# Designing a minibinder for an HTH arsR-type protein

Our target was the HTH arsR-type domain-containing protein from Acidihalobacter aeolianus, or possibly one domain of it.

Target sequence: MSRALKSLAHPLRLALLDTLGDKEMSTKELQQQVGSTQQNVLQHLGILHDGGWVARRRIGPSYIYRANTTGTTEVYELIKDIIYPS

Starting minibinder: SIYDIVLKLIKVLVKILKKHGFNSKIVKKVLKGLKNIRKVYKNKKDPKKFMKIIVVAVIVKLAEYNDDDDDEEKIEEIFDELEEEVDKIVKDD

The predicted pose of the binder on its target:
């Protein structure tokens, strides 16, 4: 639990999860949506992956990411409710 | 008593942030950025988990105000100290 929560403790990582939602997206698509470098996005996706918040698979030359649906959405939504005005 | 636990956490948050060199203006901005604690608090099924969620929110707000890449280790240290203090608050109850 503590490692999983620590992996959410960055604004770009929250933005990546928010951008993913229920979708599957490549690293390049995520990079374009959050306005960061490919290297930085890959680093933060790795942290999210190790924390159990995203899954990835390879399709051709690209990795495709999706948010894990098991048990994590409520924690993420509570964090957003605290930080961002309604 | 859940109000007492949240007050203890807020006091510890202020203490630890000031210990790590964040001035009162930054500390106030971080705490003001947590506008919806009362709404989220109404869902009181697990006070330890709720306090850890507050800690995550504080760290996210700190990272928004601190763009320096060298601060990643400092922010991780603050997270670990805050998490340890959450455990102490819950254990004393």
């Amino acid at each position: 639990m503590s490692r999983a929560l620590k992996s959410l403790a960055h604004p770009l990582r929250l933005a990546l999860l928010d951008t993913l939602g229920d979708k599957e997206m490549s690293t390049k698509e995520l990079q374009q949506q959050v306005g960061s470098t490919q290297q930085n996005v890959l680093q933060h996706l790795g942290i999210l992956h190790d924390g159990g918040w995203v899954a990835r698979r390879r399709i051709g030359p690209s990795y495709i990411y999706r948010a894990n649906t098991t048990g994590t959405t409520e924690v993420y939504e509570l964090i957003k409710d605290i930080i961002y005005p309604s | 008593s859940i109000y007492d636990i949240v007050l203890k956490l807020i006091k510890v948050l202020v203490k630890i942030l000031k210990k790590h060199g964040f001035n009162s203006k930054i500390v106030k901005k971080v705490l003001k950025g947590l506008k919806n604690i009362r709404k989220v608090y109404k869902n009181k099924k697990d006070p330890k988990k709720f306090m850890k969620i507050i800690v995550v929110a504080v760290i996210v707000k700190l990272a928004e105000y601190n763009d320096d890449d060298d601060d990643e280790e400092k922010i991780e240290e603050i997270f670990d100290e805050l998490e340890e203090e959450v455990d102490k608050i819950v254990k004393d109850d």

Every structure and binding outcome here is a computer prediction, and none was measured.

## Round 1: G33N/F79Q

We began with binder G33, in helix 2, which grazed target I82 and I83, and F79, in helix 4, which rested against target L5, K6 and A9. Predicted affinity fell. N33 made the same faint contacts, while Q79 kept only K6. Glutamine was probably a poor substitute for a ring covering nonpolar surface.

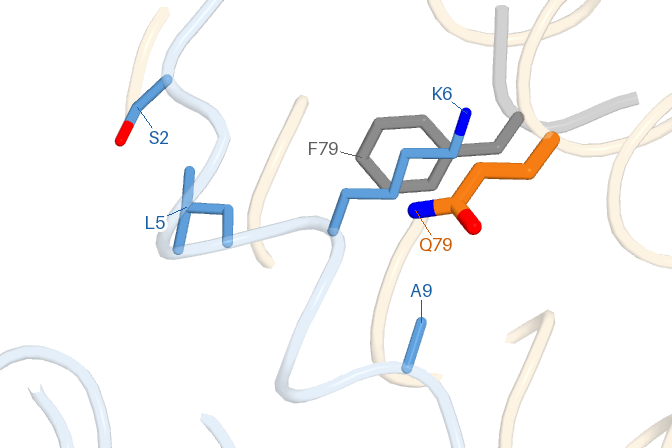
F79Q beside target L5, K6 and A9, with the old side chain gray, the new one orange and target residues blue. Each close-up shows one of several predicted models, with close polar atoms joined by dashes; the text counts only contacts that most of the models share.

## Round 2: V56K/I59F

Next came helix 3, where binder V56 nestled among target L5, L8, A9 and I79, and I59 touched A9. The pair was predicted to be severely damaging, and the variant could not be placed reliably. A buried lysine charge or a crowding phenylalanine could each have been responsible.

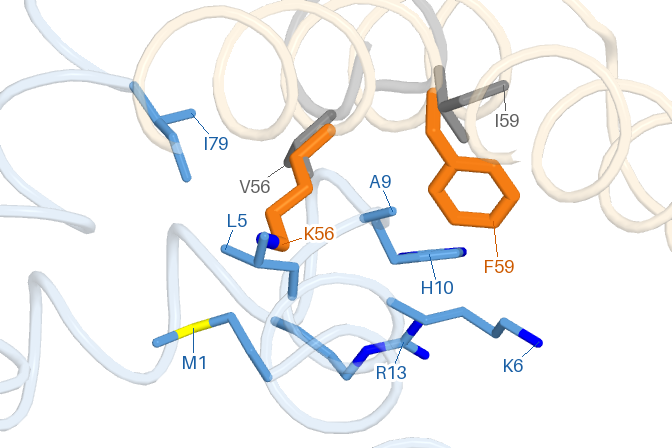
V56K/I59F laid onto the earlier design's pose, near target L5, A9 and I79.

## Round 3: N36H/V56Y

Binder V56 changed again, along with N36, a helix 2 residue that brushed target D81 and P85. Predicted affinity fell steeply, leaving the binding mode uncertain. Tyrosine may have been too large for the valine's niche, although the histidine could have contributed.

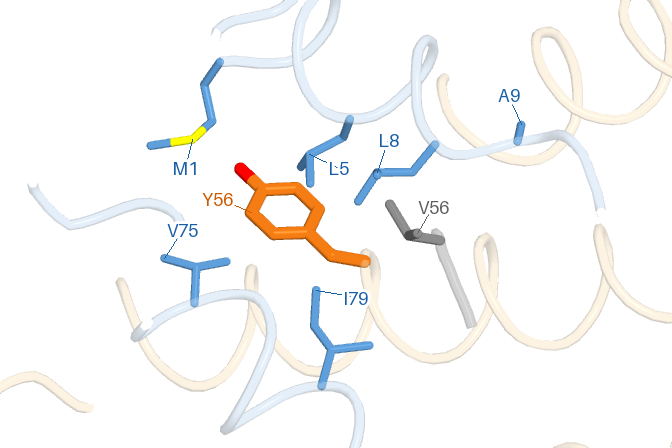
V56Y with target L5, L8, A9 and I79.

## Round 4: F79D/E83T

Both mutations lay in helix 4, where binder F79 covered target L5, K6 and A9, and E83 met target S2. They were predicted to be damaging, and no dependable complex emerged. Aspartate might in principle pair with target K6, but it probably could not replace the ring's nonpolar surface.

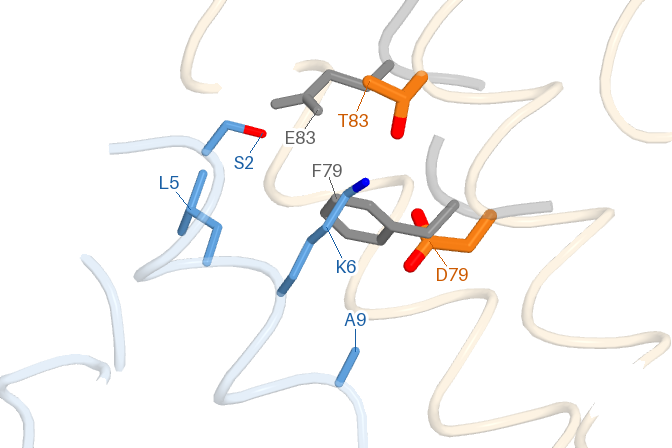
F79D/E83T near target S2, L5, K6 and A9.

## Round 5: I53E/F79Y

Here binder F79 gained a hydroxyl, while I53, which lay against target V75, L78 and I79 from helix 3, became glutamate. Predicted affinity dropped, and the docking was unresolved. A charge facing three greasy side chains seemed the likelier culprit, but we could not clear the tyrosine.

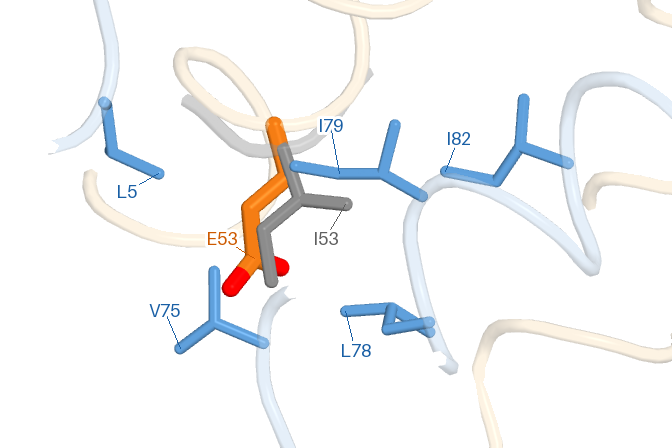
I53E facing target V75, L78 and I79.

## Round 6: V56G/I59A

This round shrank binder V56 and I59, which together covered target L5, L8, A9 and I79. The fall in predicted affinity was large, with no trustworthy arrangement to inspect. The mutations presumably removed needed hydrophobic bulk, and glycine may also have loosened the helix.

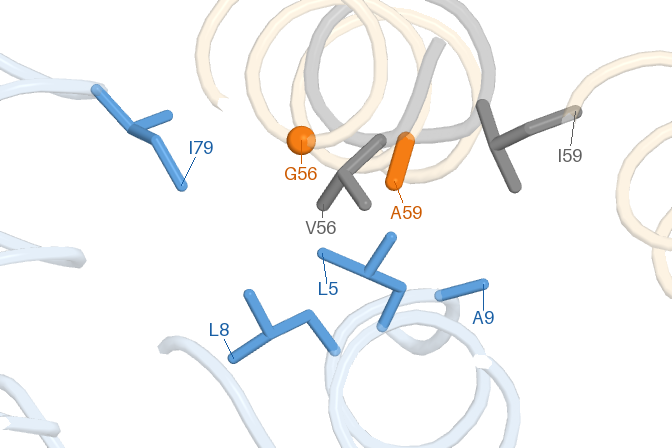
V56G/I59A beside target L5, L8, A9 and I79.

## Round 7: I37L/E77K

Binder I37, in helix 2, only skimmed target I82, and E77, in helix 4, had no lasting contact with the target. The combination was predicted to be advantageous and became the current lead.

L37 settled against target I82, while K77 stayed off the interface. Binder N43 also reached target L78, and V40 let go of target D81. Leucine's different branching may have fitted better, though the charge reversal could have mattered too.

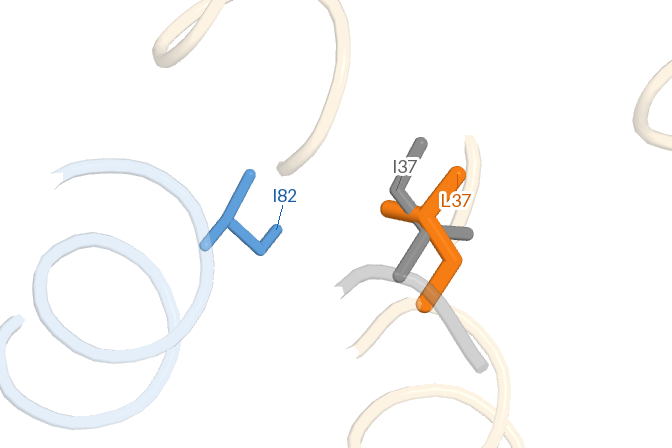
I37L next to target I82.

## Round 8: K35R/F79R

In the current lead, binder K35, in helix 2, touched target P85 and formed a hydrogen bond between its backbone and that of target I82. F79 sat by target K6. Two arginines were predicted to be highly damaging, and the binder's position became unclear. R79 may have traded a useful ring for repulsion with that lysine.

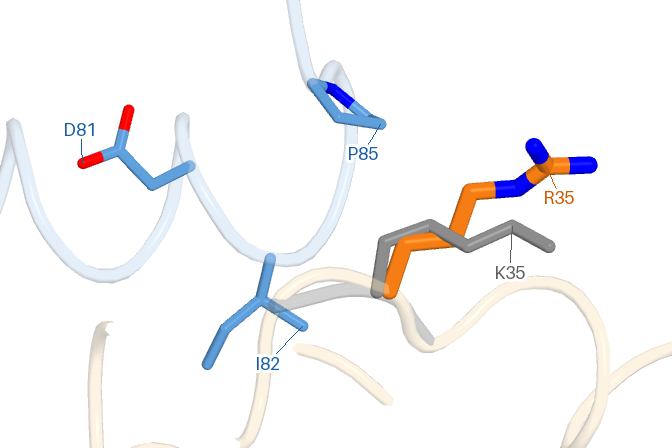
K35R near target D81, I82 and P85.

## Round 9: L37V/K61N

Binder L37 leaned on target I82, and K61, in helix 3, lightly touched target I83. Shortening both sent predicted affinity sharply down, without a credible complex. Valine, branched near the backbone like the original isoleucine, may have lacked leucine's fit, but the asparagine's share was unknown.

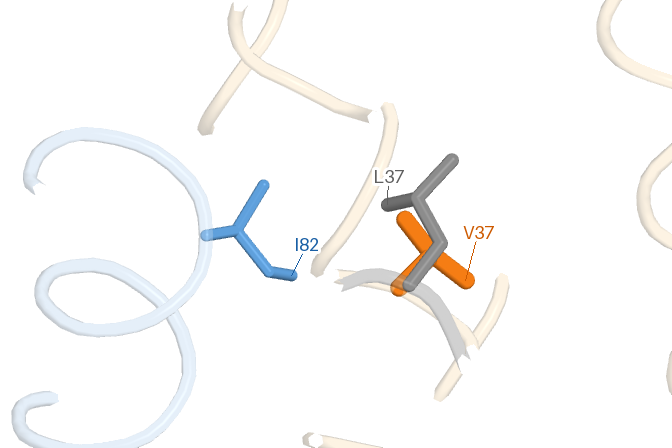
L37V next to target I82.

## Round 10: V60I/D70A

From helix 3, binder V60 reached target A9, H10, P11, L14 and I83, whereas D70, in helix 4, made no regular contact. The mutations were predicted to be tolerated, with essentially no change, so we kept the current lead.

I60 retained every partner but L14. Binder K61 closed on target I83, and K52 left target L5. The extra carbon apparently fitted without buying anything.

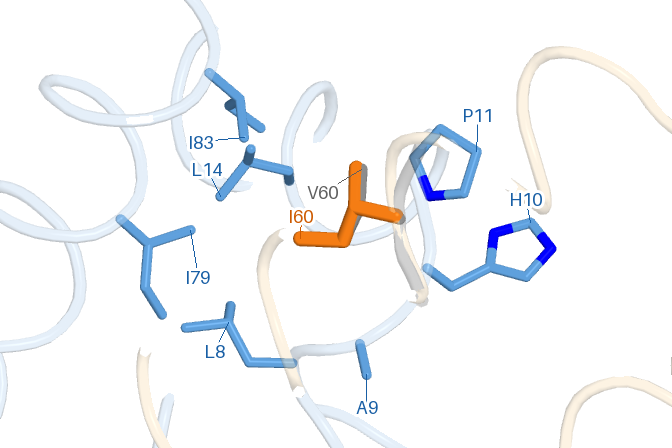
V60I among target A9, H10, P11, L14 and I83.

## Round 11: K49L/K52E

We turned to two lysines in binder helix 3: K49, which did not engage the target, and K52, which lay against target L5. Predicted affinity rose, and both mutations joined the current lead.

L49 now brushed target L5, and E52 preserved that contact. Shedding positive charge may have suited the target's first helix, which carries R3 and K6, although no new salt bridge appeared.

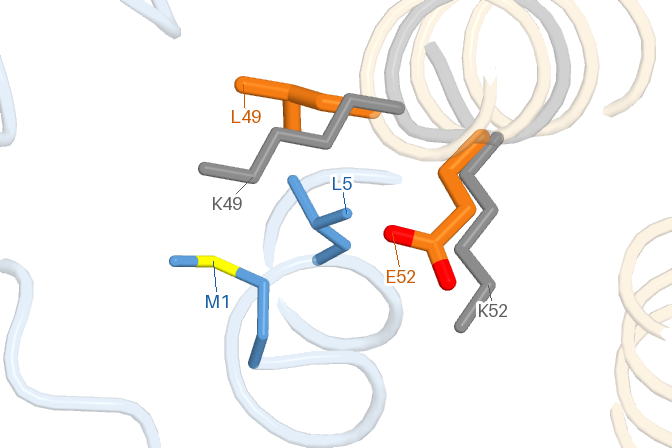
K49L/K52E beside target M1 and L5.

## Round 12: K42Y/V60I

Binder V60, in its niche around target P11, was now mutated alongside K42, a loop residue with no persistent target partner. Predicted affinity fell a long way.

Y42 found no partner either, and I60 again missed target L14. Binder L37 lost target I82, while V40 and K44 lost target L78. Since V60I had been tolerated earlier, the tyrosine may have disturbed the loop and its neighboring helix.

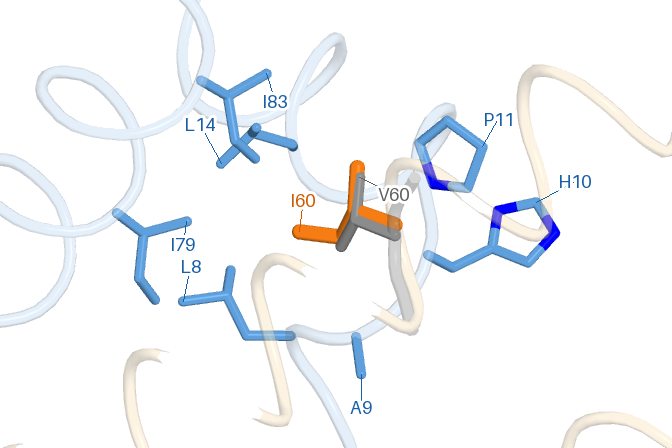
V60I with target A9, P11, L14 and I83.

## Round 13: K42Y/E64M

The same loop mutation came with a change to binder E64, in helix 3, which touched target P11 and hydrogen-bonded to target Y84. This pairing was predicted to be very damaging.

M64 contacted target P11, I83 and Y84 but lost the hydrogen bond, while Y42 stayed clear. Binder K61 gained a hydrogen bond to the backbone of target I83, and L34 and K35 lost their hold around target I82. Either mutation could have been to blame.

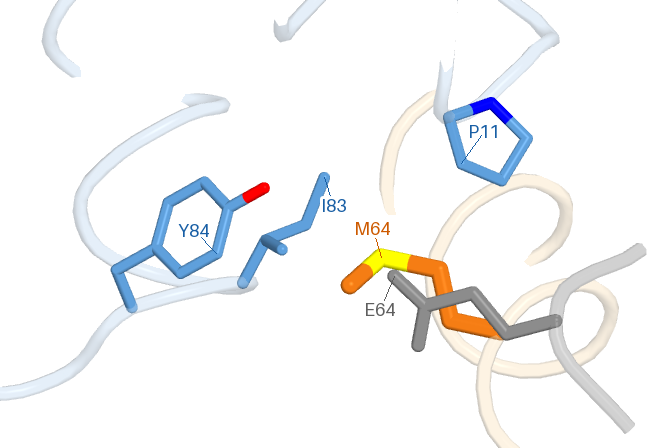
E64M beside target P11, I83 and Y84.

## Round 14: K44Q/V56S

Binder K44, in the loop, lay against target L78 and formed a salt bridge with target E74. V56 still filled its hydrophobic niche. With both replaced, predicted affinity declined.

Q44 lost the bridge and merely grazed target L78. S56 kept only target I79, though binder L49 reached target M1. Like the other replacements at 56, serine probably failed to match valine's size and nonpolar character.

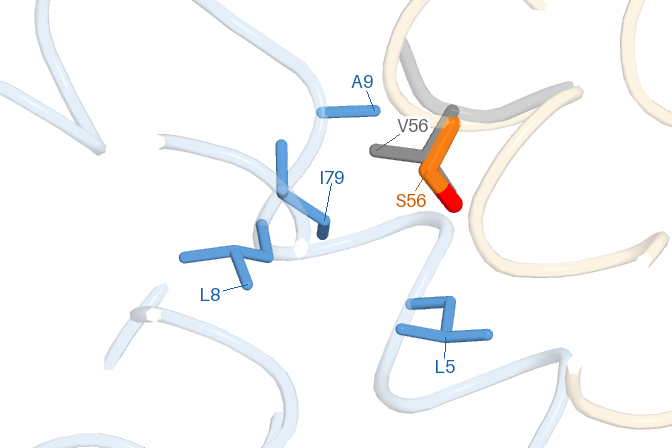
V56S near target L5, L8, A9 and I79.

## Round 15: V60I/F79K

By now binder F79 touched only target K6, while V60 held its usual partners around target P11. The double mutation was predicted to do heavy damage. I60 kept all those partners, but K79 came away from the target. That pointed toward the lysine, which removed the ring and put like charges close together.

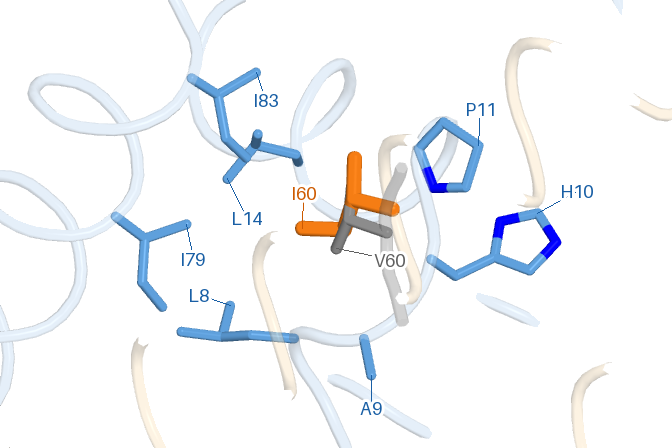
V60I amid target A9, H10, P11, L14 and I83.

## Round 16: N43V/E64Y

Binder N43, in the loop, touched target L78, and E64 linked target P11 and Y84. Predicted affinity plunged.

V43 kept target L78, and Y64 kept P11 without the hydrogen bond to Y84. Binder L34 and K35 again released the region around target I82. Both replacements of E64 had now lost that hydrogen bond, suggesting it mattered, though neither came alone.

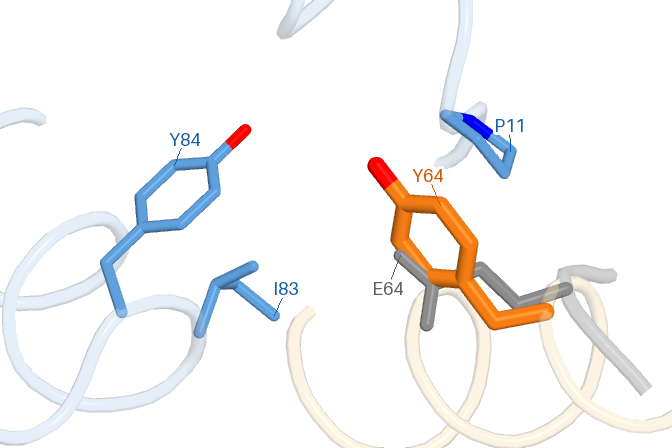
E64Y near target P11, I83 and Y84.

## Round 17: V14A/K45L

Neither binder V14, in helix 1, nor K45, in the loop, had a consistent target contact. Predicted affinity rose, and this variant took over as the current lead.

A14 stayed away from the target, and L45 brushed target L78. Binder L7 gained target P85 and Y41 gained target I82, while the L34 and K35 contacts disappeared. The binder may have reseated itself on this nonpolar patch. Those same losses had accompanied predicted falls in rounds 13 and 16, so alone they explained little.

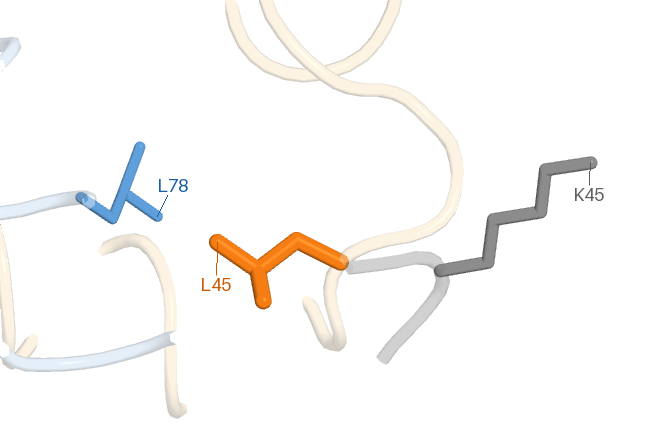
K45L beside target L78.

## Round 18: G33K/V60I

Binder G33 now made no stable target contact, and V60 remained in its niche around target P11. The mutations were predicted to be strongly damaging, and the current lead stood. K33 skimmed target I82 and I83, and I60 lost L14. These small shifts did not explain so large a drop.

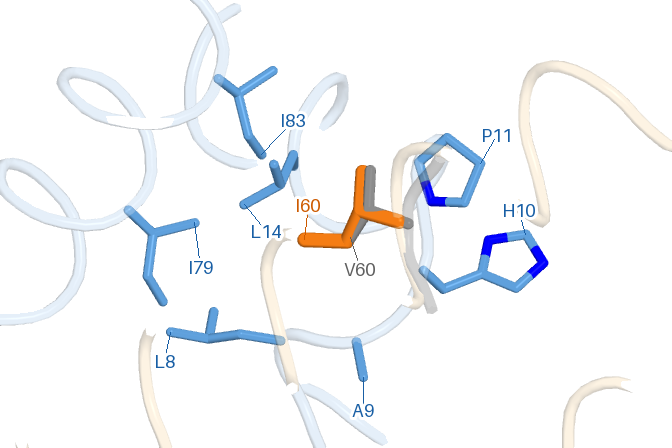
V60I surrounded by target A9, H10, P11, L14 and I83.

## The final design

The best design came from round 17 and carried V14A/I37L/K45L/K49L/K52E/E77K. Its predicted affinity was far above the start's, and its interface was modelled with confidence.

Final sequence: SIYDIVLKLIKVLAKILKKHGFNSKIVKKVLKGLKNLRKVYKNKLDPKLFMEIIVVAVIVKLAEYNDDDDDEEKIEKIFDELEEEVDKIVKDD

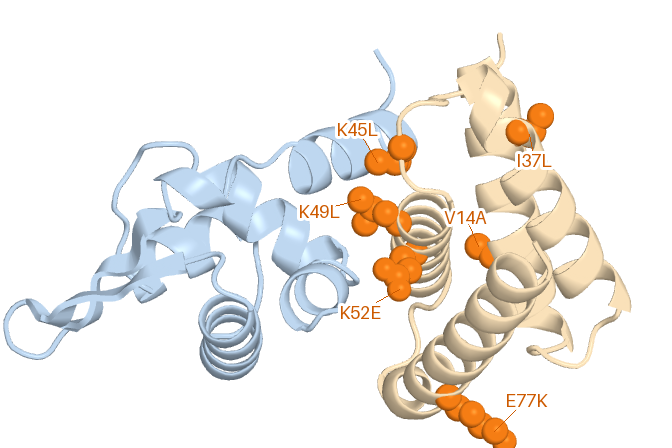
The whole final complex, with the target pale blue, the binder pale orange and side chains that differ from the start as orange spheres.

## What this target wants

The predictions favored an aliphatic face on binder helix 3: I53 against target L78 and I79, V56 among L5, L8, A9 and I79, A57 against I83, I59 against A9, and V60 and A63 by P11. Variants with a charged, aromatic or smaller residue at binder 56 all lost predicted affinity. Isoleucine at 60 was tolerated once but never accompanied a predicted gain.

At the edges, they favored binder E64 for its hydrogen bond to target Y84, and F79 against target M1, K6 and A9, with binder E83 forming a salt bridge to K6. Gains accompanied leucines at binder 37, 45 and 49 and glutamate at 52, and the final model had binder L7 and Y41 covering target P85 and I82.

They argued against charge in the hydrophobic center, polar or positive replacements for binder F79, and tyrosine at binder 42. Because mutations always came in pairs, each of these preferences remained an inference.